A binder at this site on the Novosphingobium LprI-family lysozyme inhibitor had to suit two kinds of chemistry at once, because the helices and adjoining loops placed charged side chains close to aromatic and aliphatic ones. All structures and binding effects described here were computed, and none was measured.

Target sequence: MGPQTGNVHWGLERSECRRLSELDALLNRTYQSKMRSLSPKDRLSLRDSQRAWLAGLNESCGLGNDAKILDEATSDCFADEVRKRIAQLQQY

Starting nanobody sequence: QVKLQESGGGLVQPGGSLRLSCASSVPLSSFQPMGWYRQAPGKQRELVAGIFSSGITLYADSVKGRFTISRDDAKNTVFLQMNSLTTEDTAVYYCNARSGDGPDSTDYWGQGTQVTVSS

Folding the sequences together gives this model.
Amino acid sequence: MGPQTGNVHWGLERSECRRLSELDALLNRTYQSKMRSLSPKDRLSLRDSQRAWLAGLNESCGLGNDAKILDEATSDCFADEVRKRIAQLQQY
Amino acid sequence: QVKLQESGGGLVQPGGSLRLSCASSVPLSSFQPMGWYRQAPGKQRELVAGIFSSGITLYADSVKGRFTISRDDAKNTVFLQMNSLTTEDTAVYYCNARSGDGPDSTDYWGQGTQVTVSS
């Protein structure tokens, strides 16, 4: 029996969602910082790379086109993929 | 004052499509994440889809493959494209956005828009 039955905010306060929100914020900061440091041509390349990475995220976690919401396994996979992407962006 | 206004609901036949919009009175960058919830009569409000500022999306199993959440930061608007609708999608749909961090976070809700799928 999960804790979701009394949650009037319908899962946005779940630890999985909070963890993803924190990692997402770090991903965003990392991406924007790199964008600011790049030439206009390289910014377009990074933007396209980020869009491709986002488009492939569900498949990387075995989910097809859409992610399952509020699943612990999905959260763990997305968290791992976001951490990997942050490291890749730092090297870009 | 933060205001969220949903639109796009209505009556539609099974198999049809609707596009919901949620307009924000402030930039969407003020929120992390945003999402759509729904509540059918006699049921609890449930998360339908969520979207983070990076573009990462999450969906309930019941709508996966049929619904698409997206955001347009220039228009301060989040969308829910709903395809292949069934009577089980009948509900009031609410836009939600979360602002702040840690214990100071605040959830904002729209007034809701009715979606009715009926033959």

Residues were numbered sequentially along each chain, not by an antibody scheme. Each mutant was made from the parent, the best design up to that point.

Relative to the parent, alanine in place of Pro33 (CDR1) with glycine in place of Ser53 (CDR2) left the predicted association about the same. In a shifted pose, residue 33 moved from target Cys17 to Trp10, and residue 53 lost its hydrogen bonds to target Asp24. New contacts between binder Arg98 and target His9 may have compensated. Neither substitution was kept.

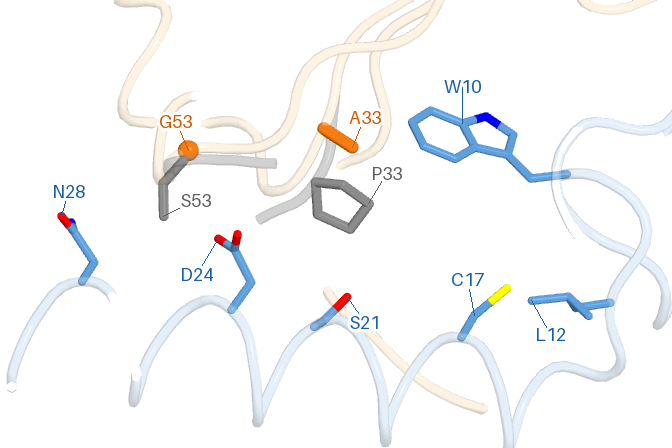
Alanine in place of Pro33 and glycine in place of Ser53, with old side chains gray, new ones orange and target residues, including Trp10, Cys17 and Asp24, blue. Each close-up shows one of several predicted models, with close polar atoms joined by dashes; the discussion ignores those that don't recur across predictions.

Arginine in place of Gly50 was expected to make binding weaker. This CDR2 glycine had no consistent target contact, and the mutant could not be placed reliably, perhaps for lack of room.

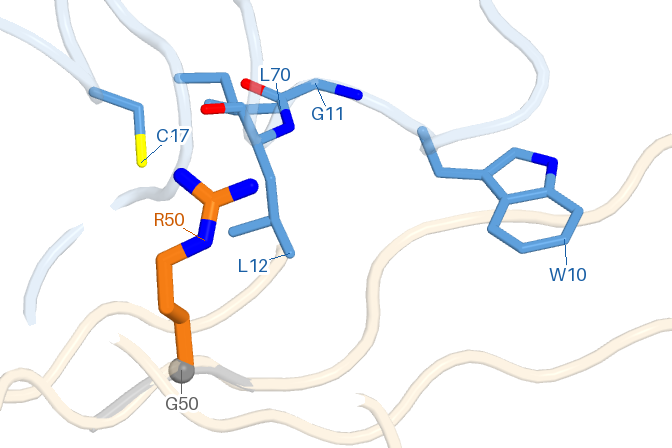
Arginine in place of Gly50, overlaid on the parent's pose near target Trp10, Leu12 and Cys17.

For aspartate in place of Gly50, the prediction was, in short, much worse. Again no dependable pose emerged. Since both charges were disfavored, the position probably tolerated charge or added bulk poorly.

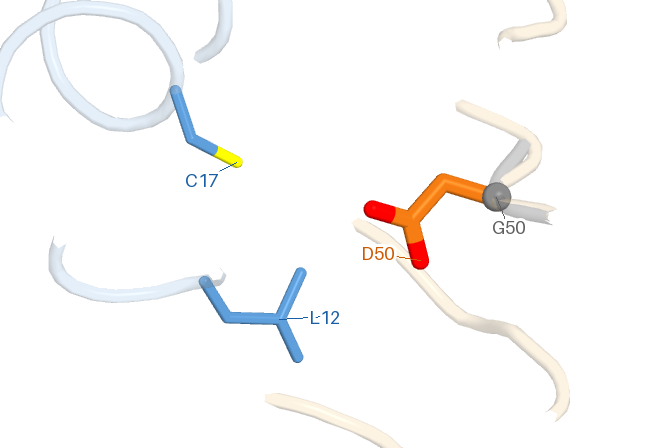
Aspartate in place of Gly50, overlaid on the parent's pose near target Leu12 and Cys17.

With glutamate in place of Phe52 and serine in place of Tyr59, both in CDR2, predicted binding fell sharply. Phe52 had rested against target Leu20, Ser21 and Asp24, while Tyr59 had formed backbone hydrogen bonds with target Ala67 and Ile69. The mutant's pose was uncertain. Glutamate might have repelled Asp24, but the two effects could not be separated.

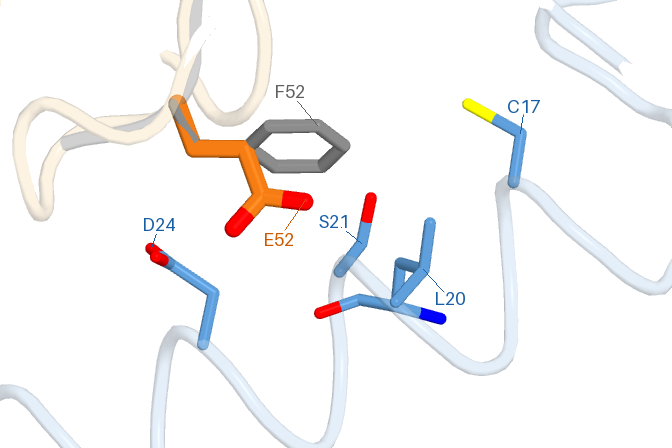
Glutamate in place of Phe52, overlaid on the parent's pose near target Leu20, Ser21 and Asp24.

Methionine in place of Gly55 was computed to have essentially no effect. Both residues only grazed target Leu54, so the longer CDR2 side chain apparently added little packing. The parent was retained.

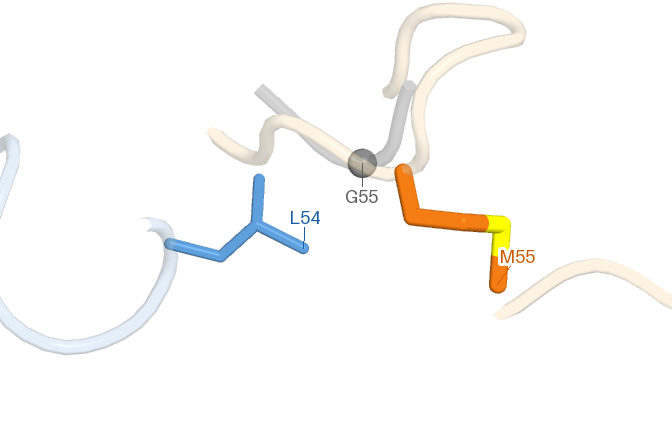
Methionine in place of Gly55, beside target Leu54.

Compared with the parent, glutamine in place of Leu58 weakened the modelled association. The CDR2 leucine had packed against target Phe78, and the mutant had no well-defined pose. A polar amide was presumably a poorer partner for that ring.

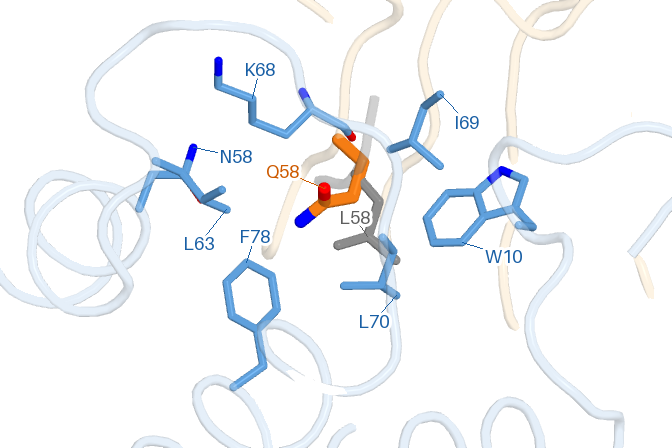
Glutamine in place of Leu58, near target Ile69, Leu70 and Phe78.

There was reason to expect that leucine in place of Ser53 made binding stronger. It gave up serine's side-chain hydrogen bond to target Asp24, kept the backbone one and added packing against target Ala25 and Asn28. That packing seemingly outweighed both the missing hydroxyl and a lost salt bridge between binder Asp61 and target Lys68. This mutant became the parent.

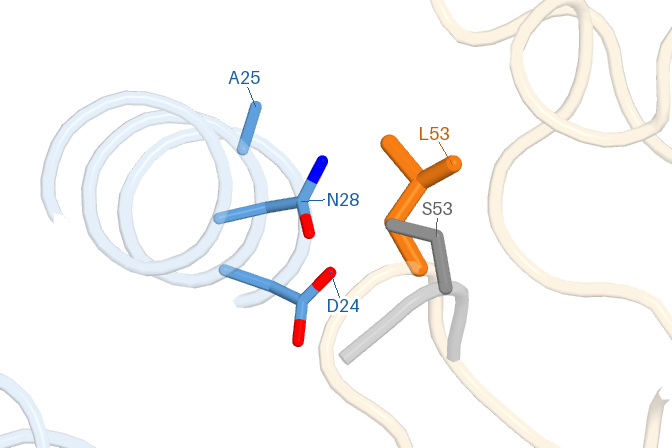
Leucine in place of Ser53, with target Asp24, Ala25 and Asn28.

The prediction for tyrosine in place of Gly102 was, in a word, worse. The ring lay against target Arg18, which glycine had only brushed, but the pose shifted. Losing a flexible CDR3 glycine may have cost more than the contact returned.

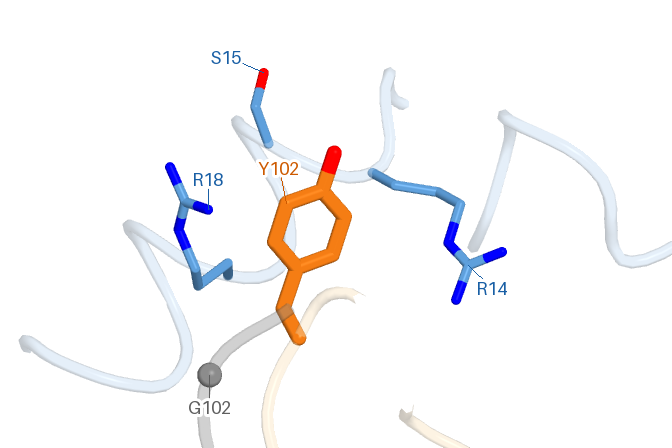
Tyrosine in place of Gly102, with target Arg14, Ser15 and Arg18.

When aspartate was put in place of Tyr59, predicted binding rose. Tyrosine had packed against target Ala67 in this parent, whereas aspartate made only glancing contact with target Asn65, Ala67 and Lys68. Attraction to the lysine was possible, but the contacts did not explain the gain. The substitution was carried forward.

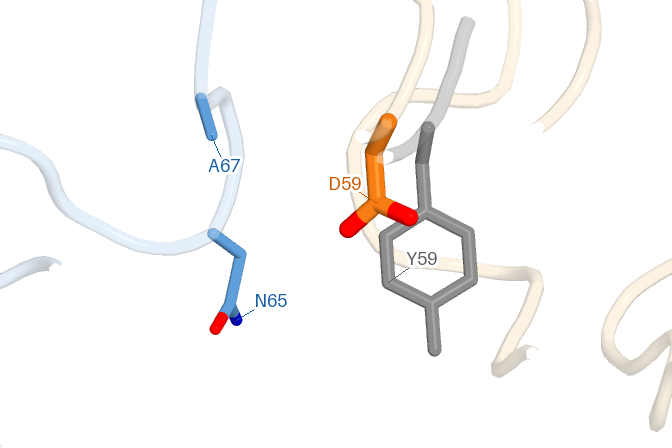
Aspartate in place of Tyr59, with target Asn65 and Ala67.

Lysine in place of Gln32 (CDR1) with isoleucine in place of Leu58 was computed to be favorable. Residue 32 exchanged hydrogen bonds to target Ser21 and Asp24 for packing against Ala25. Residue 58, still hydrophobic, moved from target Leu12 and Phe78 to Leu70. Binder Tyr37 and Asp101 also gained contacts with target Gly11 and Glu22, respectively, the latter bringing like charges together. Neither substitution could be credited alone, and both entered the parent.

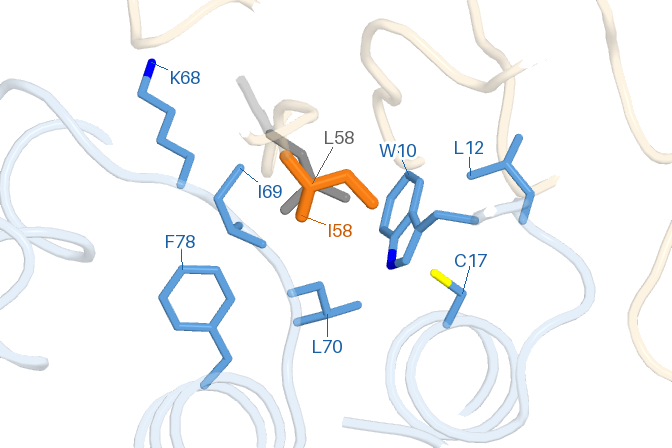
Isoleucine in place of Leu58, with target Leu12, Leu70 and Phe78.

Relative to that parent, histidine in place of Lys32 with methionine in place of Asp101 (CDR3) greatly weakened the predicted association. Histidine scarcely reached target Ala25, and methionine removed the like-charge pairing with target Glu22 but also a hydrogen bond to Ser21. The pose shifted, and binder Pro33 and Tyr37 lost contacts with the target loop at Gly11 and Leu12. Any electrostatic relief was apparently outweighed.

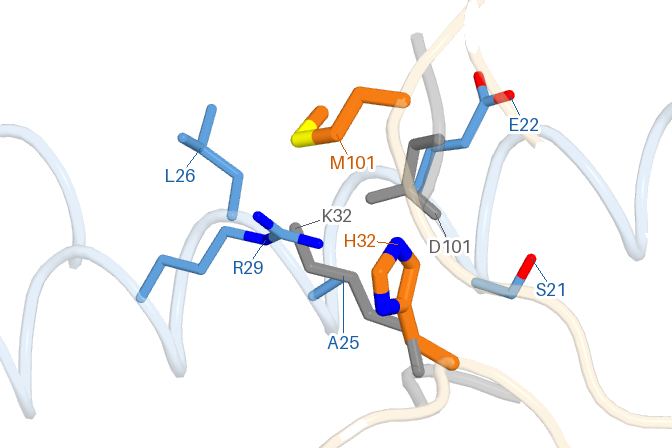
Histidine in place of Lys32 and methionine in place of Asp101 near target Ser21, Glu22 and Ala25, with the parent overlaid on the mutant's pose.

Tyrosine in place of Phe52 was expected to make binding much weaker. The ring stayed against target Asp24 but left Leu20 and Ser21 for Trp10 and Phe78, and binder Lys32, Pro33 and Tyr37 lost packing as the pose moved. The original niche seemed unable to accommodate even one added hydroxyl.

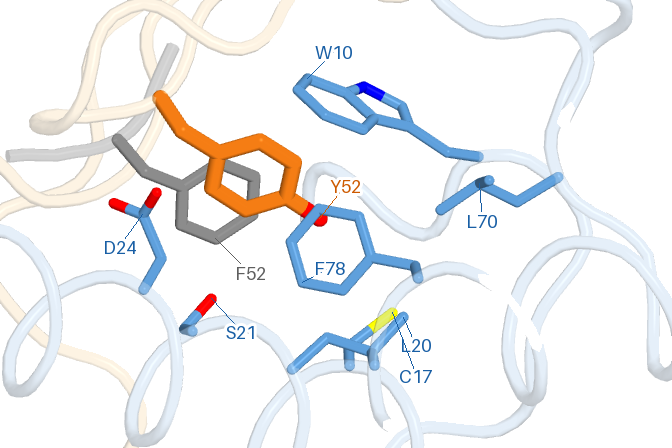
Tyrosine in place of Phe52, with target Trp10, Leu20, Asp24 and Phe78.

Alanine in place of Ile58 was, put briefly, predicted to be far worse. Contact with target Leu70 gave way to contact with Trp10, and the displaced binder lost Tyr37's hold on target Gly11 and Leu12. A methyl group was probably too small to fill the space that leucine or isoleucine had occupied.

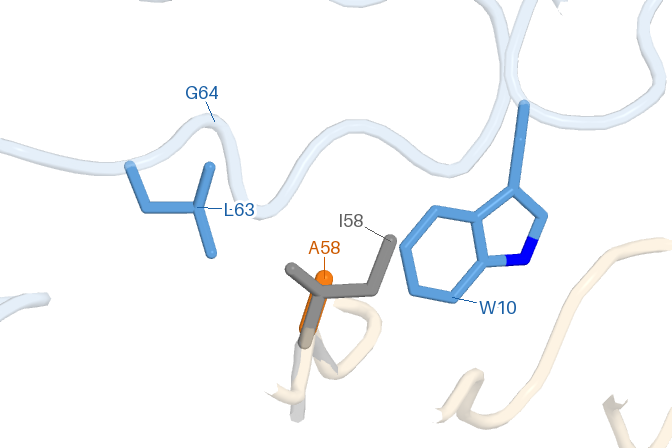
Alanine in place of Ile58 near target Trp10, Leu63 and Gly64, with the parent overlaid on the mutant's pose.

With methionine in place of Phe52, modelled binding dropped steeply. Methionine still met target Leu20 and Asp24 but traded Ser21 for Trp10, and binder Lys32, Pro33 and Tyr37 again lost their earlier packing in a shifted pose. This suggested that the ring's shape mattered as well as its hydrophobicity.

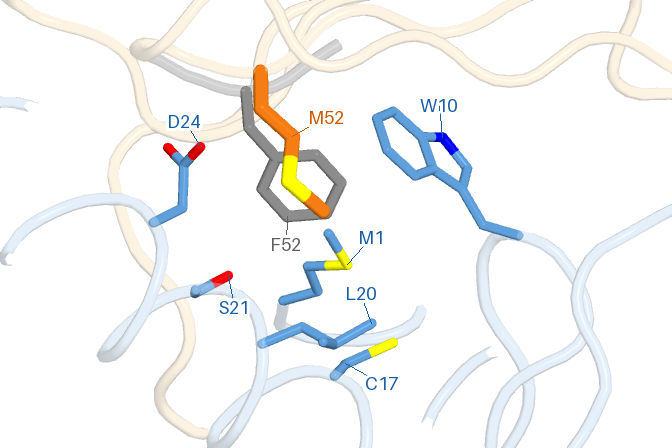
Methionine in place of Phe52, with target Trp10, Leu20, Ser21 and Asp24.

Alanine in place of Phe52 with methionine in place of Ile56 was computed to be highly unfavorable. Ile56 had nestled against target Trp53, Leu57 and Phe78, so two hydrophobic CDR2 contacts were altered together, and no reliable pose remained. Loss of the ring plausibly contributed, although its share was unknown.

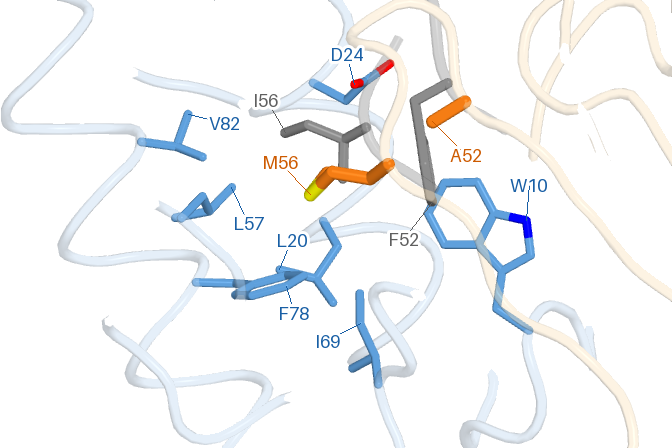
Alanine in place of Phe52 and methionine in place of Ile56, with target Leu20, Asp24, Leu57 and Phe78.

Against the parent, leucine in place of Gly55 markedly weakened the predicted association. Glycine had only skimmed target Leu54, whereas leucine packed against target Asp24, Leu57 and Val82 in a different pose. Since methionine had been tolerated earlier, size alone seemed an insufficient explanation; leucine's branching or the changed parent may have mattered.

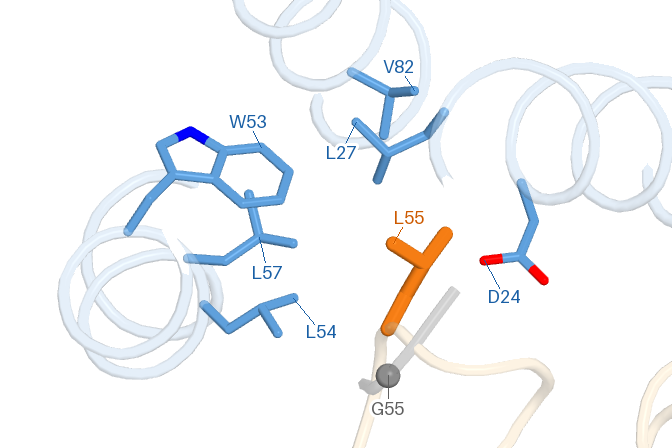
Leucine in place of Gly55 near target Asp24, Leu57 and Val82, with the parent overlaid on the mutant's pose.

Isoleucine in place of Leu28 (CDR1) with glutamate in place of Asp104 (CDR3) was expected to make binding neither stronger nor weaker. Both substitutions were conservative, and neither position engaged the target consistently before or after. The parent was kept.

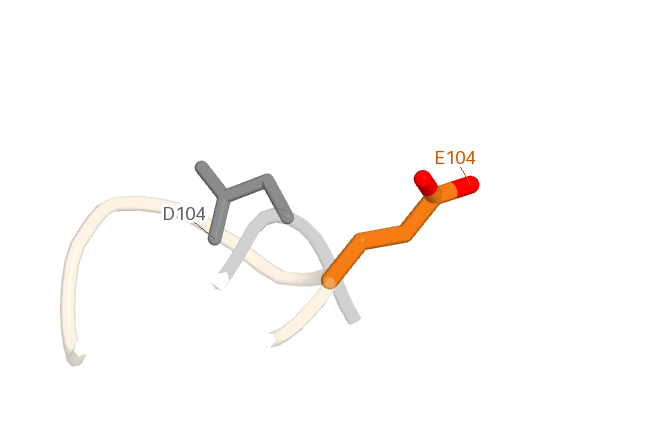
Glutamate in place of Asp104, with no target residue near enough to draw.

The best design therefore carried Lys32, Leu53, Ile58 and Asp59. Its interface was modelled with confidence, and it was predicted to bind far better than the starting nanobody.

Final sequence: QVKLQESGGGLVQPGGSLRLSCASSVPLSSFKPMGWYRQAPGKQRELVAGIFLSGITIDADSVKGRFTISRDDAKNTVFLQMNSLTTEDTAVYYCNARSGDGPDSTDYWGQGTQVTVSS

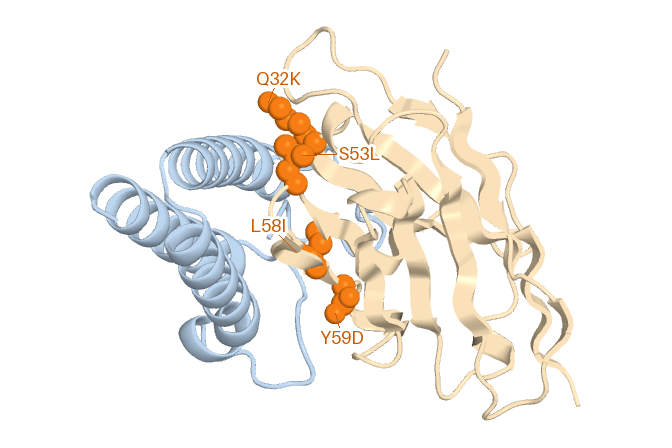
The final complex, with the target pale blue, the binder pale orange and side chains differing from the start as orange spheres.

Overall, the predictions favored an interface centered on CDR2. They preferred phenylalanine at binder position 52, against target Leu20, Ser21 and Asp24; leucine at 53, against target Ala25 and Asn28; and a large aliphatic residue at 58. In the best design, binder Ile56 covered target Trp53, Leu57 and Phe78, binder Ser54 and the backbone of Leu53 hydrogen-bonded to target Asp24, and the backbone of binder Asp59 paired with that of target Lys68. Around this core, binder Pro33, Tyr37 and Leu47 held the target loop from Trp10 to Leu12, while binder Lys32 and Asp101 met the target helix. The predictions disfavored charge at binder position 50, even similar replacements for Phe52, leucine at 55, a small or polar residue at 58, tyrosine at 102, and histidine at 32 combined with methionine at 101. New contacts that came with a displaced pose brought no predicted gain.